The target is an NADPH-dependent FMN reductase-like domain-containing protein from Alphaproteobacteria.

Target sequence: MKNLLIISSTKNSNLELSKDIKKFFDNKEDVNCSIISLEQFDLPLYRPELEEEFKNQSHFPDDIEKVKDFLISSDALIWCSPEYNGGISPILTNVIAWISRATDDWRDGFKDKHSLVCSSSGGNGTNFVKGFTIQLSYLGSKVMDKSIIKTKKKDLEKLEFEGVLDQFYNIIN

Starting minibinder: SDDDGEAGLSPETRQIYRDLVANSMELYGFDPKDKELMKELLKAFRKVAKKKGVFAAQIHVQKMLEKKQQ

Modelled complex:
Amino acid sequence: MKNLLIISSTKNSNLELSKDIKKFFDNKEDVNCSIISLEQFDLPLYRPELEEEFKNQSHFPDDIEKVKDFLISSDALIWCSPEYNGGISPILTNVIAWISRATDDWRDGFKDKHSLVCSSSGGNGTNFVKGFTIQLSYLGSKVMDKSIIKTKKKDLEKLEFEGVLDQFYNIIN
Amino acid sequence: SDDDGEAGLSPETRQIYRDLVANSMELYGFDPKDKELMKELLKAFRKVAKKKGVFAAQIHVQKMLEKKQQ
């Protein structure tokens, strides 16, 4: 039984994409699939002074601990995020900054986990996927070489969508 | 407490569980202030969390919410 975590950075079309992905995996008996939305967690903007303050108190805020515990408990990850300004969304880079500081080893939430990068973006989406794949690979994730990108100009055909997810399902088993 | 699954849980842990259930309710278009639904989901969450952990509990509650949308 594999724990698959779908992480939506925002509540809009990427949450819808996350739910569509979950529907695919809910039909798989050997995969436990859950969604979190990062907008539902109150993560302060990372600053070194805040990290020092929390460590001096021996206590990270509960919302950092919640996200950490979901990542640690997961065997595989699917990330759904918009592309902002050709890059990684601020909420996503912020959660990475906190989790890498809140775990015993900075890569504990990411390393050795098969990961799929997905985007529902108003624009291209490709630069987000490339940039986030580099960051996840640096953190030790096993990022699948295919991705799911939905844009305003191109919706995904069902066969292409399910084909990528079926390939990912076979990789994590 | 009203539920044996709540016995021995710290106030902080009880609040964390409520927050996670509320988050899942919101994701699926249910009102987190619905006290009867929250009570039902939280009871299920606590039972699964005790046996299998929080990740499994969230999966269980999200499946319950999906069925209620139908």
């Amino acid at each position: 039984m594999k724990n698959l975590l779908i992480i939506s950075s925002t509540k809009n079309s990427n949450l819808e994409l996350s739910k569509d992905i979950k529907k695919f995996f809910d039909n798989k008996e050997d995969v436990n699939c859950s969604i979190i939305s990062l907008e539902q967690f109150d993560l302060p903007l990372y600053r070194p002074e805040l990290e020092e303050e929390f460590k001096n108190q021996s206590h990270f805020p509960d919302d950092i601990e919640k996200v950490k515990d979901f990542l640690i408990s997961s065997d595989a990850l699917i990330w759904c995020s918009p592309e902002y300004n050709g890059g990684i969304s601020p909420i996503l880079t912020n959660v990475i900054a906190w989790i890498s500081r809140a775990t015993d080893d900075w890569r504990d939430g990411f390393k050795d986990k098969h990961s799929l990068v997905c985007s529902s973006s108003g624009g291209n989406g490709t630069n987000f996927v490339k940039g986030f794949t580099i960051q996840l690979s640096y953190l030790g994730s096993k990022v699948m070489d295919k991705s799911i990108i939905k844009t305003k100009k191109k919706d995904l055909e069902k066969l292409e969508f399910e084909g990528v997810l079926d390939q990912f399902y076979n990789i994590i088993n | 407490s009203d539920d044996d699954g709540e016995a021995g849980l710290s106030p902080e842990t009880r609040q964390i569980y409520r927050d996670l259930v509320a988050n899942s309710m919101e994701l699926y278009g249910f009102d987190p202030k619905d006290k009867e639904l929250m009570k039902e989901l939280l009871k299920a969450f606590r039972k699964v969390a005790k046996k299998k952990g929080v990740f499994a509990a969230q999966i269980h509650v999200q499946k319950m919410l999906e069925k209620k949308q139908q």

Every structure and outcome here reflects how a prediction model sees the interface, and none is a lab measurement.

The first variant puts Q58M into helix 3 of the starting binder, our initial template, and the modelled interaction gets weaker. Q58 hydrogen-bonds to the target's S34 and the backbone of I35 while resting against F70. With methionine, the binder cannot be placed reliably. Losing the amide that makes those hydrogen bonds is the likely cause, and Q58 stays.

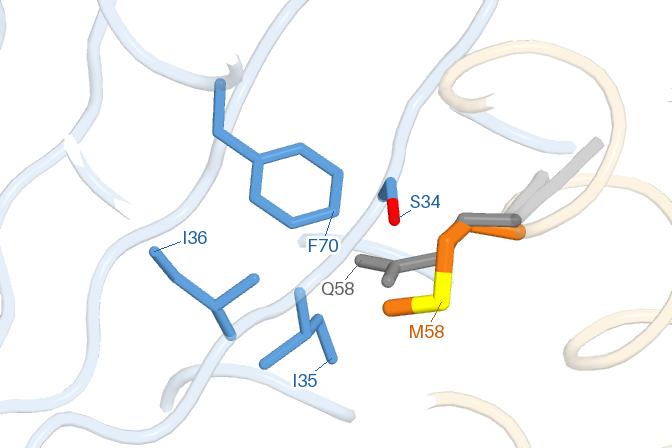
Q58M beside target S34, I35, I36 and F70, with the old side chain in gray, the new one in orange and target residues in blue. Here and below, any dashes link polar atoms that lie close in one sampled model; the description keeps to bonds found in a majority of the models.

L20W, in helix 1, is expected to reduce affinity. The leucine makes a hydrophobic contact with target F70, whereas the tryptophan variant has no dependable docking position. An indole is also hydrophobic, but it may be too bulky for this spot. The template keeps L20.

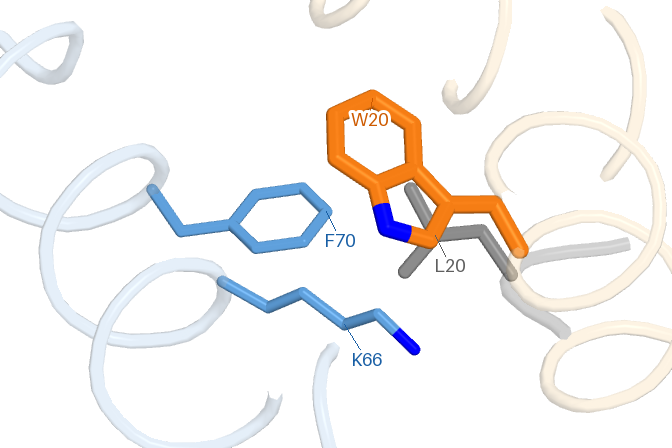
L20W with target K66 and F70.

With Y28P, further along helix 1, predicted binding weakens. The tyrosine only grazes target K19, K22 and I35, yet replacing it with proline leaves the whole binding mode uncertain. Proline removes the aromatic ring and lacks the backbone NH that a helix relies on, so it could disturb the neighbouring binder residues too. The substitution is dropped.

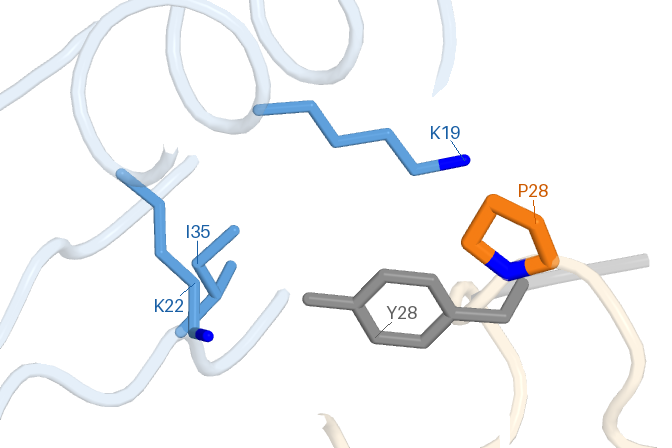
Y28P laid onto the template's pose, near target K19, K22 and I35.

Next is N23S in helix 1, which lowers the expected affinity. N23 lies against target Q40 and hydrogen-bonds to it through the binder's backbone. The serine variant gives no trustworthy complex. Serine could in principle make the same backbone bond, which suggests that its side chain is too small to support the contact.

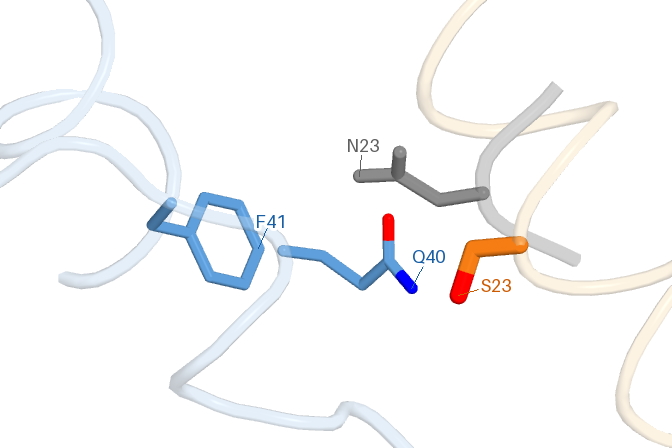
N23S with target Q40 and F41.

L27I, also in helix 1, makes the modelled interaction much stronger. The leucine touches target L15, I35 and Q40 and makes a backbone hydrogen bond to K19. Isoleucine keeps that bond and nestles against L15, K19 and I35. Binder Y28 now also leans on target K19, while binder E26 loses its salt bridge to target K11.

Moving the side chain's branch point closer to the backbone changes shape without changing size, and that may seat this stretch of helix better on the nonpolar patch. This variant becomes the template.

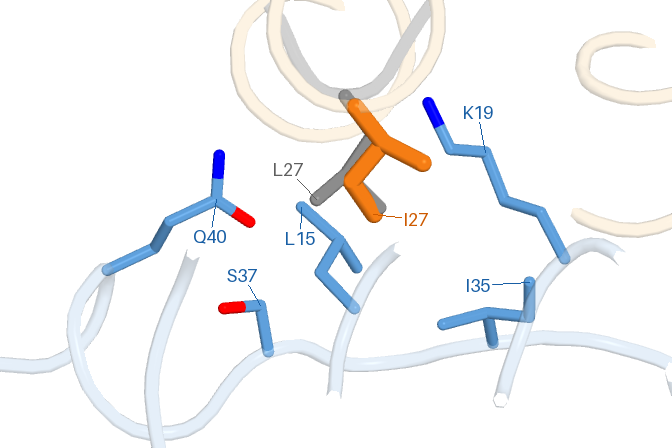
L27I among target L15, K19, I35, S37 and Q40.

In helix 3, F55H is expected to reduce affinity sharply. F55 spans a broad patch formed by target N3, L5, S34, F70, S73 and S74. With histidine, the prediction no longer settles on a binding mode. The smaller, more polar ring is probably a poor partner for L5 and F70, and F55 is retained.

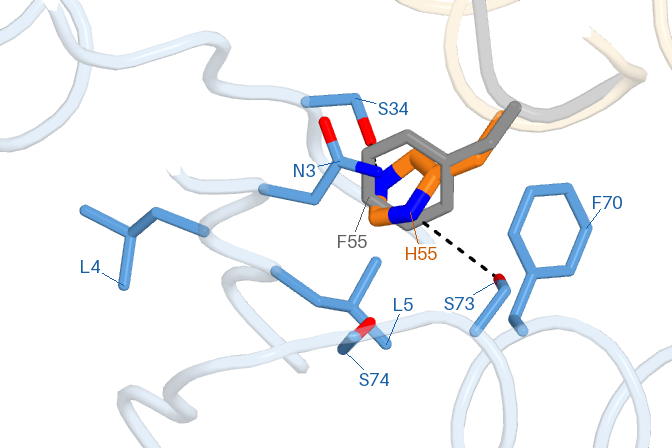
F55H with target N3, L4, L5, S34, F70, S73 and S74.

N23T leaves predicted affinity about where it was. Threonine hydrogen-bonds to target Q40, replacing asparagine's packing and backbone bond. Elsewhere, binder S10 and T13 gain hydrogen bonds to target D62, though binder E12 comes close to that same negative charge. Binder D19 loses its salt bridge to target K66, E26 its hydrogen bond to Q40, and I27 its contact with L15. The gains and losses appear to cancel, and the template keeps N23.

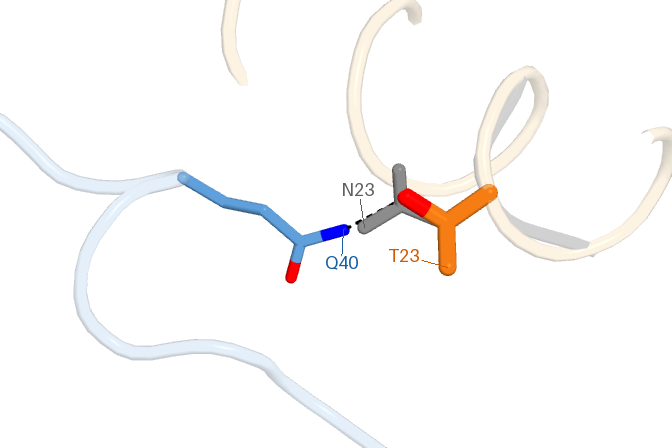
N23T at target Q40, with the earlier binder laid onto the new pose.

The modelled interaction gets much weaker with I16F in helix 1. I16 rests against target K66, whose long side chain offers nonpolar surface beneath its charged tip. The phenylalanine variant cannot be docked with confidence, perhaps because a wide, rigid ring does not fit beside that lysine. It is not carried forward.

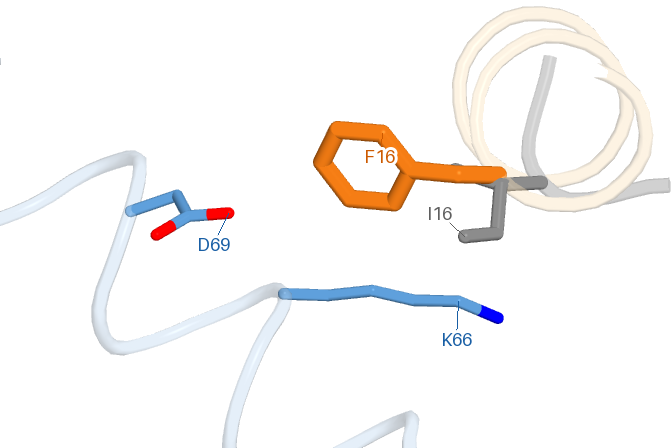
I16F near target K66 and D69.

At the same position, I16M makes little difference to expected affinity. Methionine lies along target K66 just as isoleucine does. Taken together with the phenylalanine result, this suggests that the site accepts aliphatic chains of different shapes more readily than a ring. I16 remains in the template.

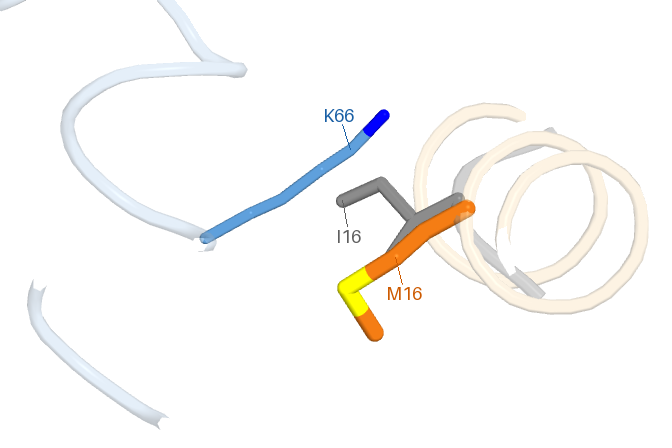
I16M beside target K66.

F55T brings a large drop in predicted affinity. The phenyl ring's spread of contacts, including target L5 and F70, gives way to an uncertain placement of the binder. Threonine is short and partly polar, so, like histidine, it probably cannot cover the patch with enough hydrophobic surface. The template is unchanged.

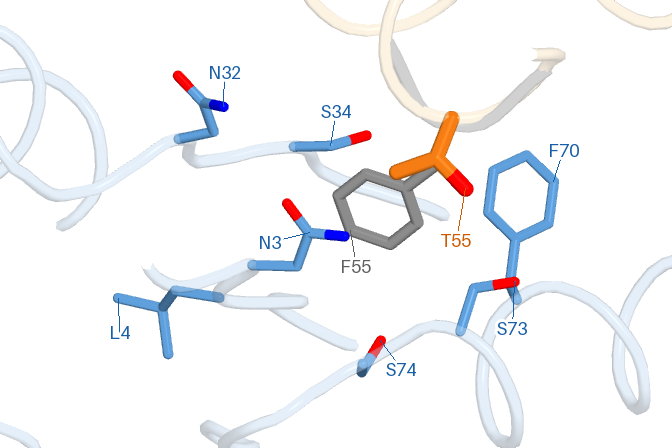
F55T laid onto the template's pose, with target N3, L4, N32, S34, F70, S73 and S74.

Y28F is expected to enhance affinity. In the current template the tyrosine leans on target K19. Phenylalanine keeps that contact and also reaches K22, and binder E66 now presses against K22 as well. Only the hydroxyl is removed, which plausibly lets the ring sit more closely against the hydrocarbon parts of the lysines. F28 joins I27 in the template.

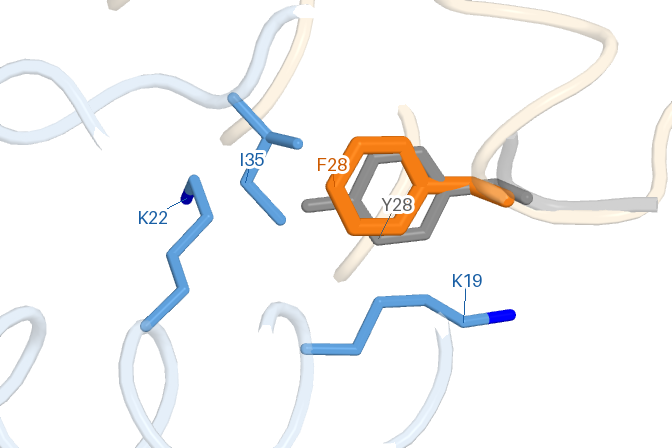
Y28F with target K19, K22 and I35.

With D19E in helix 1, the modelled interaction holds roughly steady. Both acids form a salt bridge with target K66, but the longer glutamate also approaches the negatively charged target D63. The extra reach seems to add nothing useful to an ion pair that is already in place, and D19 stays.

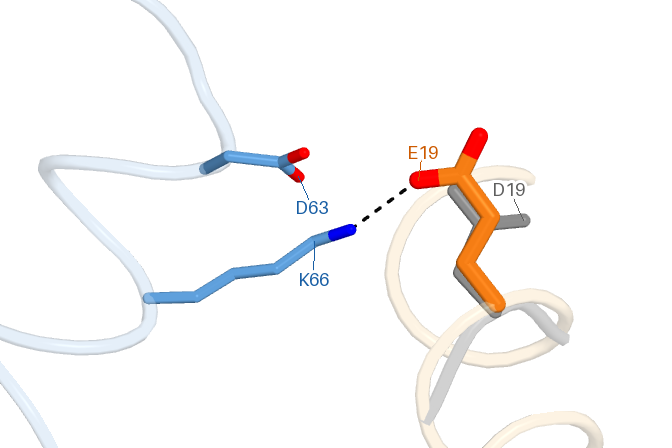
D19E with target D63 and K66.

L20W comes up again, now alongside I27 and F28, and predicted binding is far weaker. Here there is a complex to inspect. Where leucine touches target F70, tryptophan reaches I36, F41, K66 and F70. Binder I27, V54 and F55 gain contacts with target I36, F70 and S34 respectively, while I27 loses its packing against K19 and binder Q62 its packing against S34.

The contacts alone do not explain so large a drop. The indole may force its neighbours into a poorer fit, so touching more of the target need not help. L20 is kept.

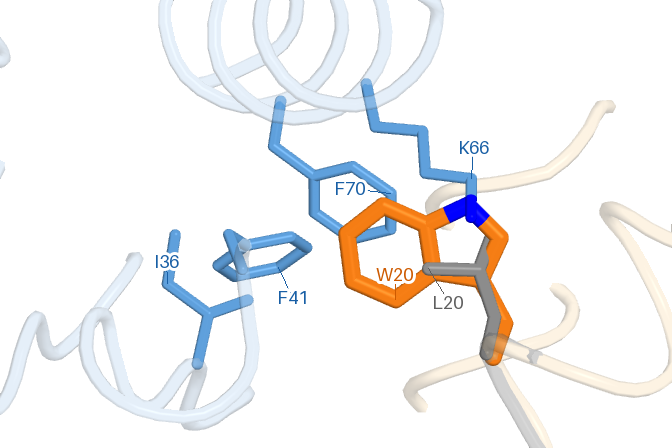
L20W among target I36, F41, K66 and F70.

I59V, in helix 3, strengthens the modelled interaction. In the template the isoleucine touches target N32, whereas valine meets both N32 and C33. Binder F55 also gains contact with target N32 and gives up S74. Valine is still branched and hydrophobic but has one carbon fewer, which may let the helix settle closer to this target strand. V59 is carried forward.

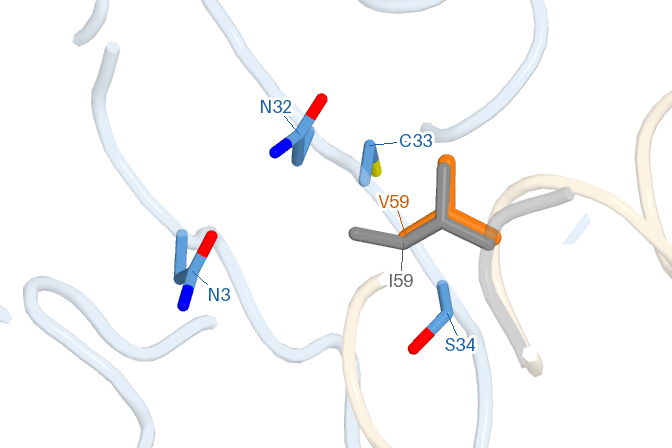
I59V with target N3, N32, C33 and S34.

Expected affinity falls with F28E. The phenyl ring rests on target K19 and K22, but glutamate only brushes K19, and binder E66 no longer presses against K22. An acid might look like a natural partner for lysines, yet no new salt bridge appears. From this position they seem more useful as a nonpolar surface, and F28 stays.

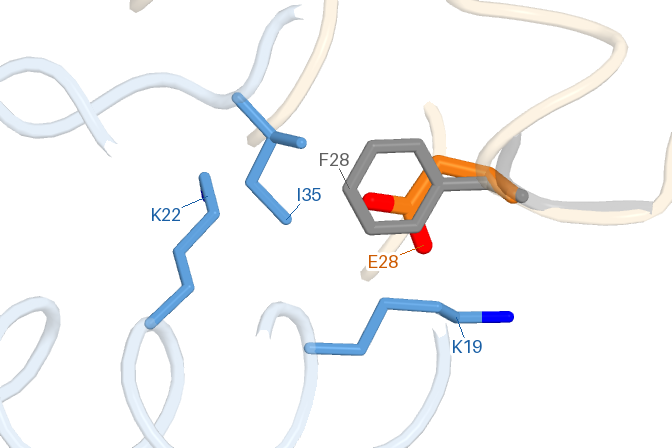
F28E near target K19, K22 and I35.

The best design overall carries L27I, Y28F and I59V. Its interface is predicted with confidence, and it is expected to bind much more strongly than the starting binder.

Final sequence: SDDDGEAGLSPETRQIYRDLVANSMEIFGFDPKDKELMKELLKAFRKVAKKKGVFAAQVHVQKMLEKKQQ

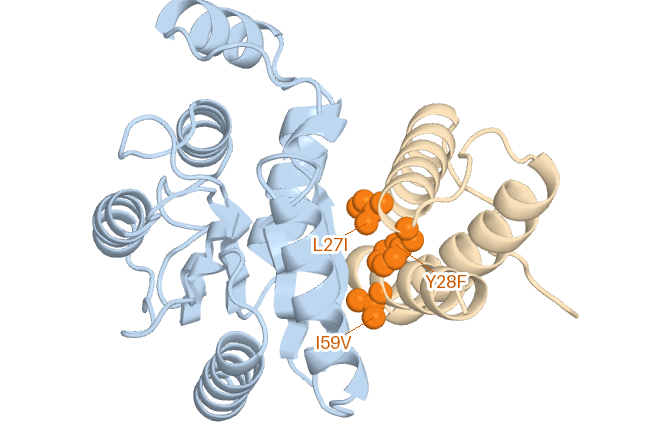
The final complex, with the target in pale blue, the binder in pale orange and the side chains from L27I, Y28F and I59V as orange spheres.

For this target, the predictions favor closely fitted nonpolar side chains on binder helices 1 and 3, supported by well-placed polar groups. On helix 1, they prefer isoleucine at 27, against target L15, K19, I35, S37 and Q40, and phenylalanine at 28, across K19 and K22. Position 20 suits leucine against target K66 and F70. Beside K66, position 16 takes isoleucine or methionine and position 19 takes either acid, while position 23 can meet Q40 with asparagine or threonine.

On helix 3, they favor phenylalanine at 55 over the patch around target L5 and F70, glutamine at 58 for hydrogen bonds to S34 and the I35 backbone, and a compact valine at 59 against N32 and C33. Binder E26, Q62 and E66 add polar contacts with target Q40, the I35 backbone and K22 respectively, though no variant tests them.

The substitutions to avoid, going by the predictions, are bulky rings at 16 or 20, smaller polar residues at 55, serine at 23, methionine at 58, and proline or glutamate at 28. Every predicted gain comes from a small change to a side chain already facing the target: a shifted branch, a removed hydroxyl or one carbon fewer.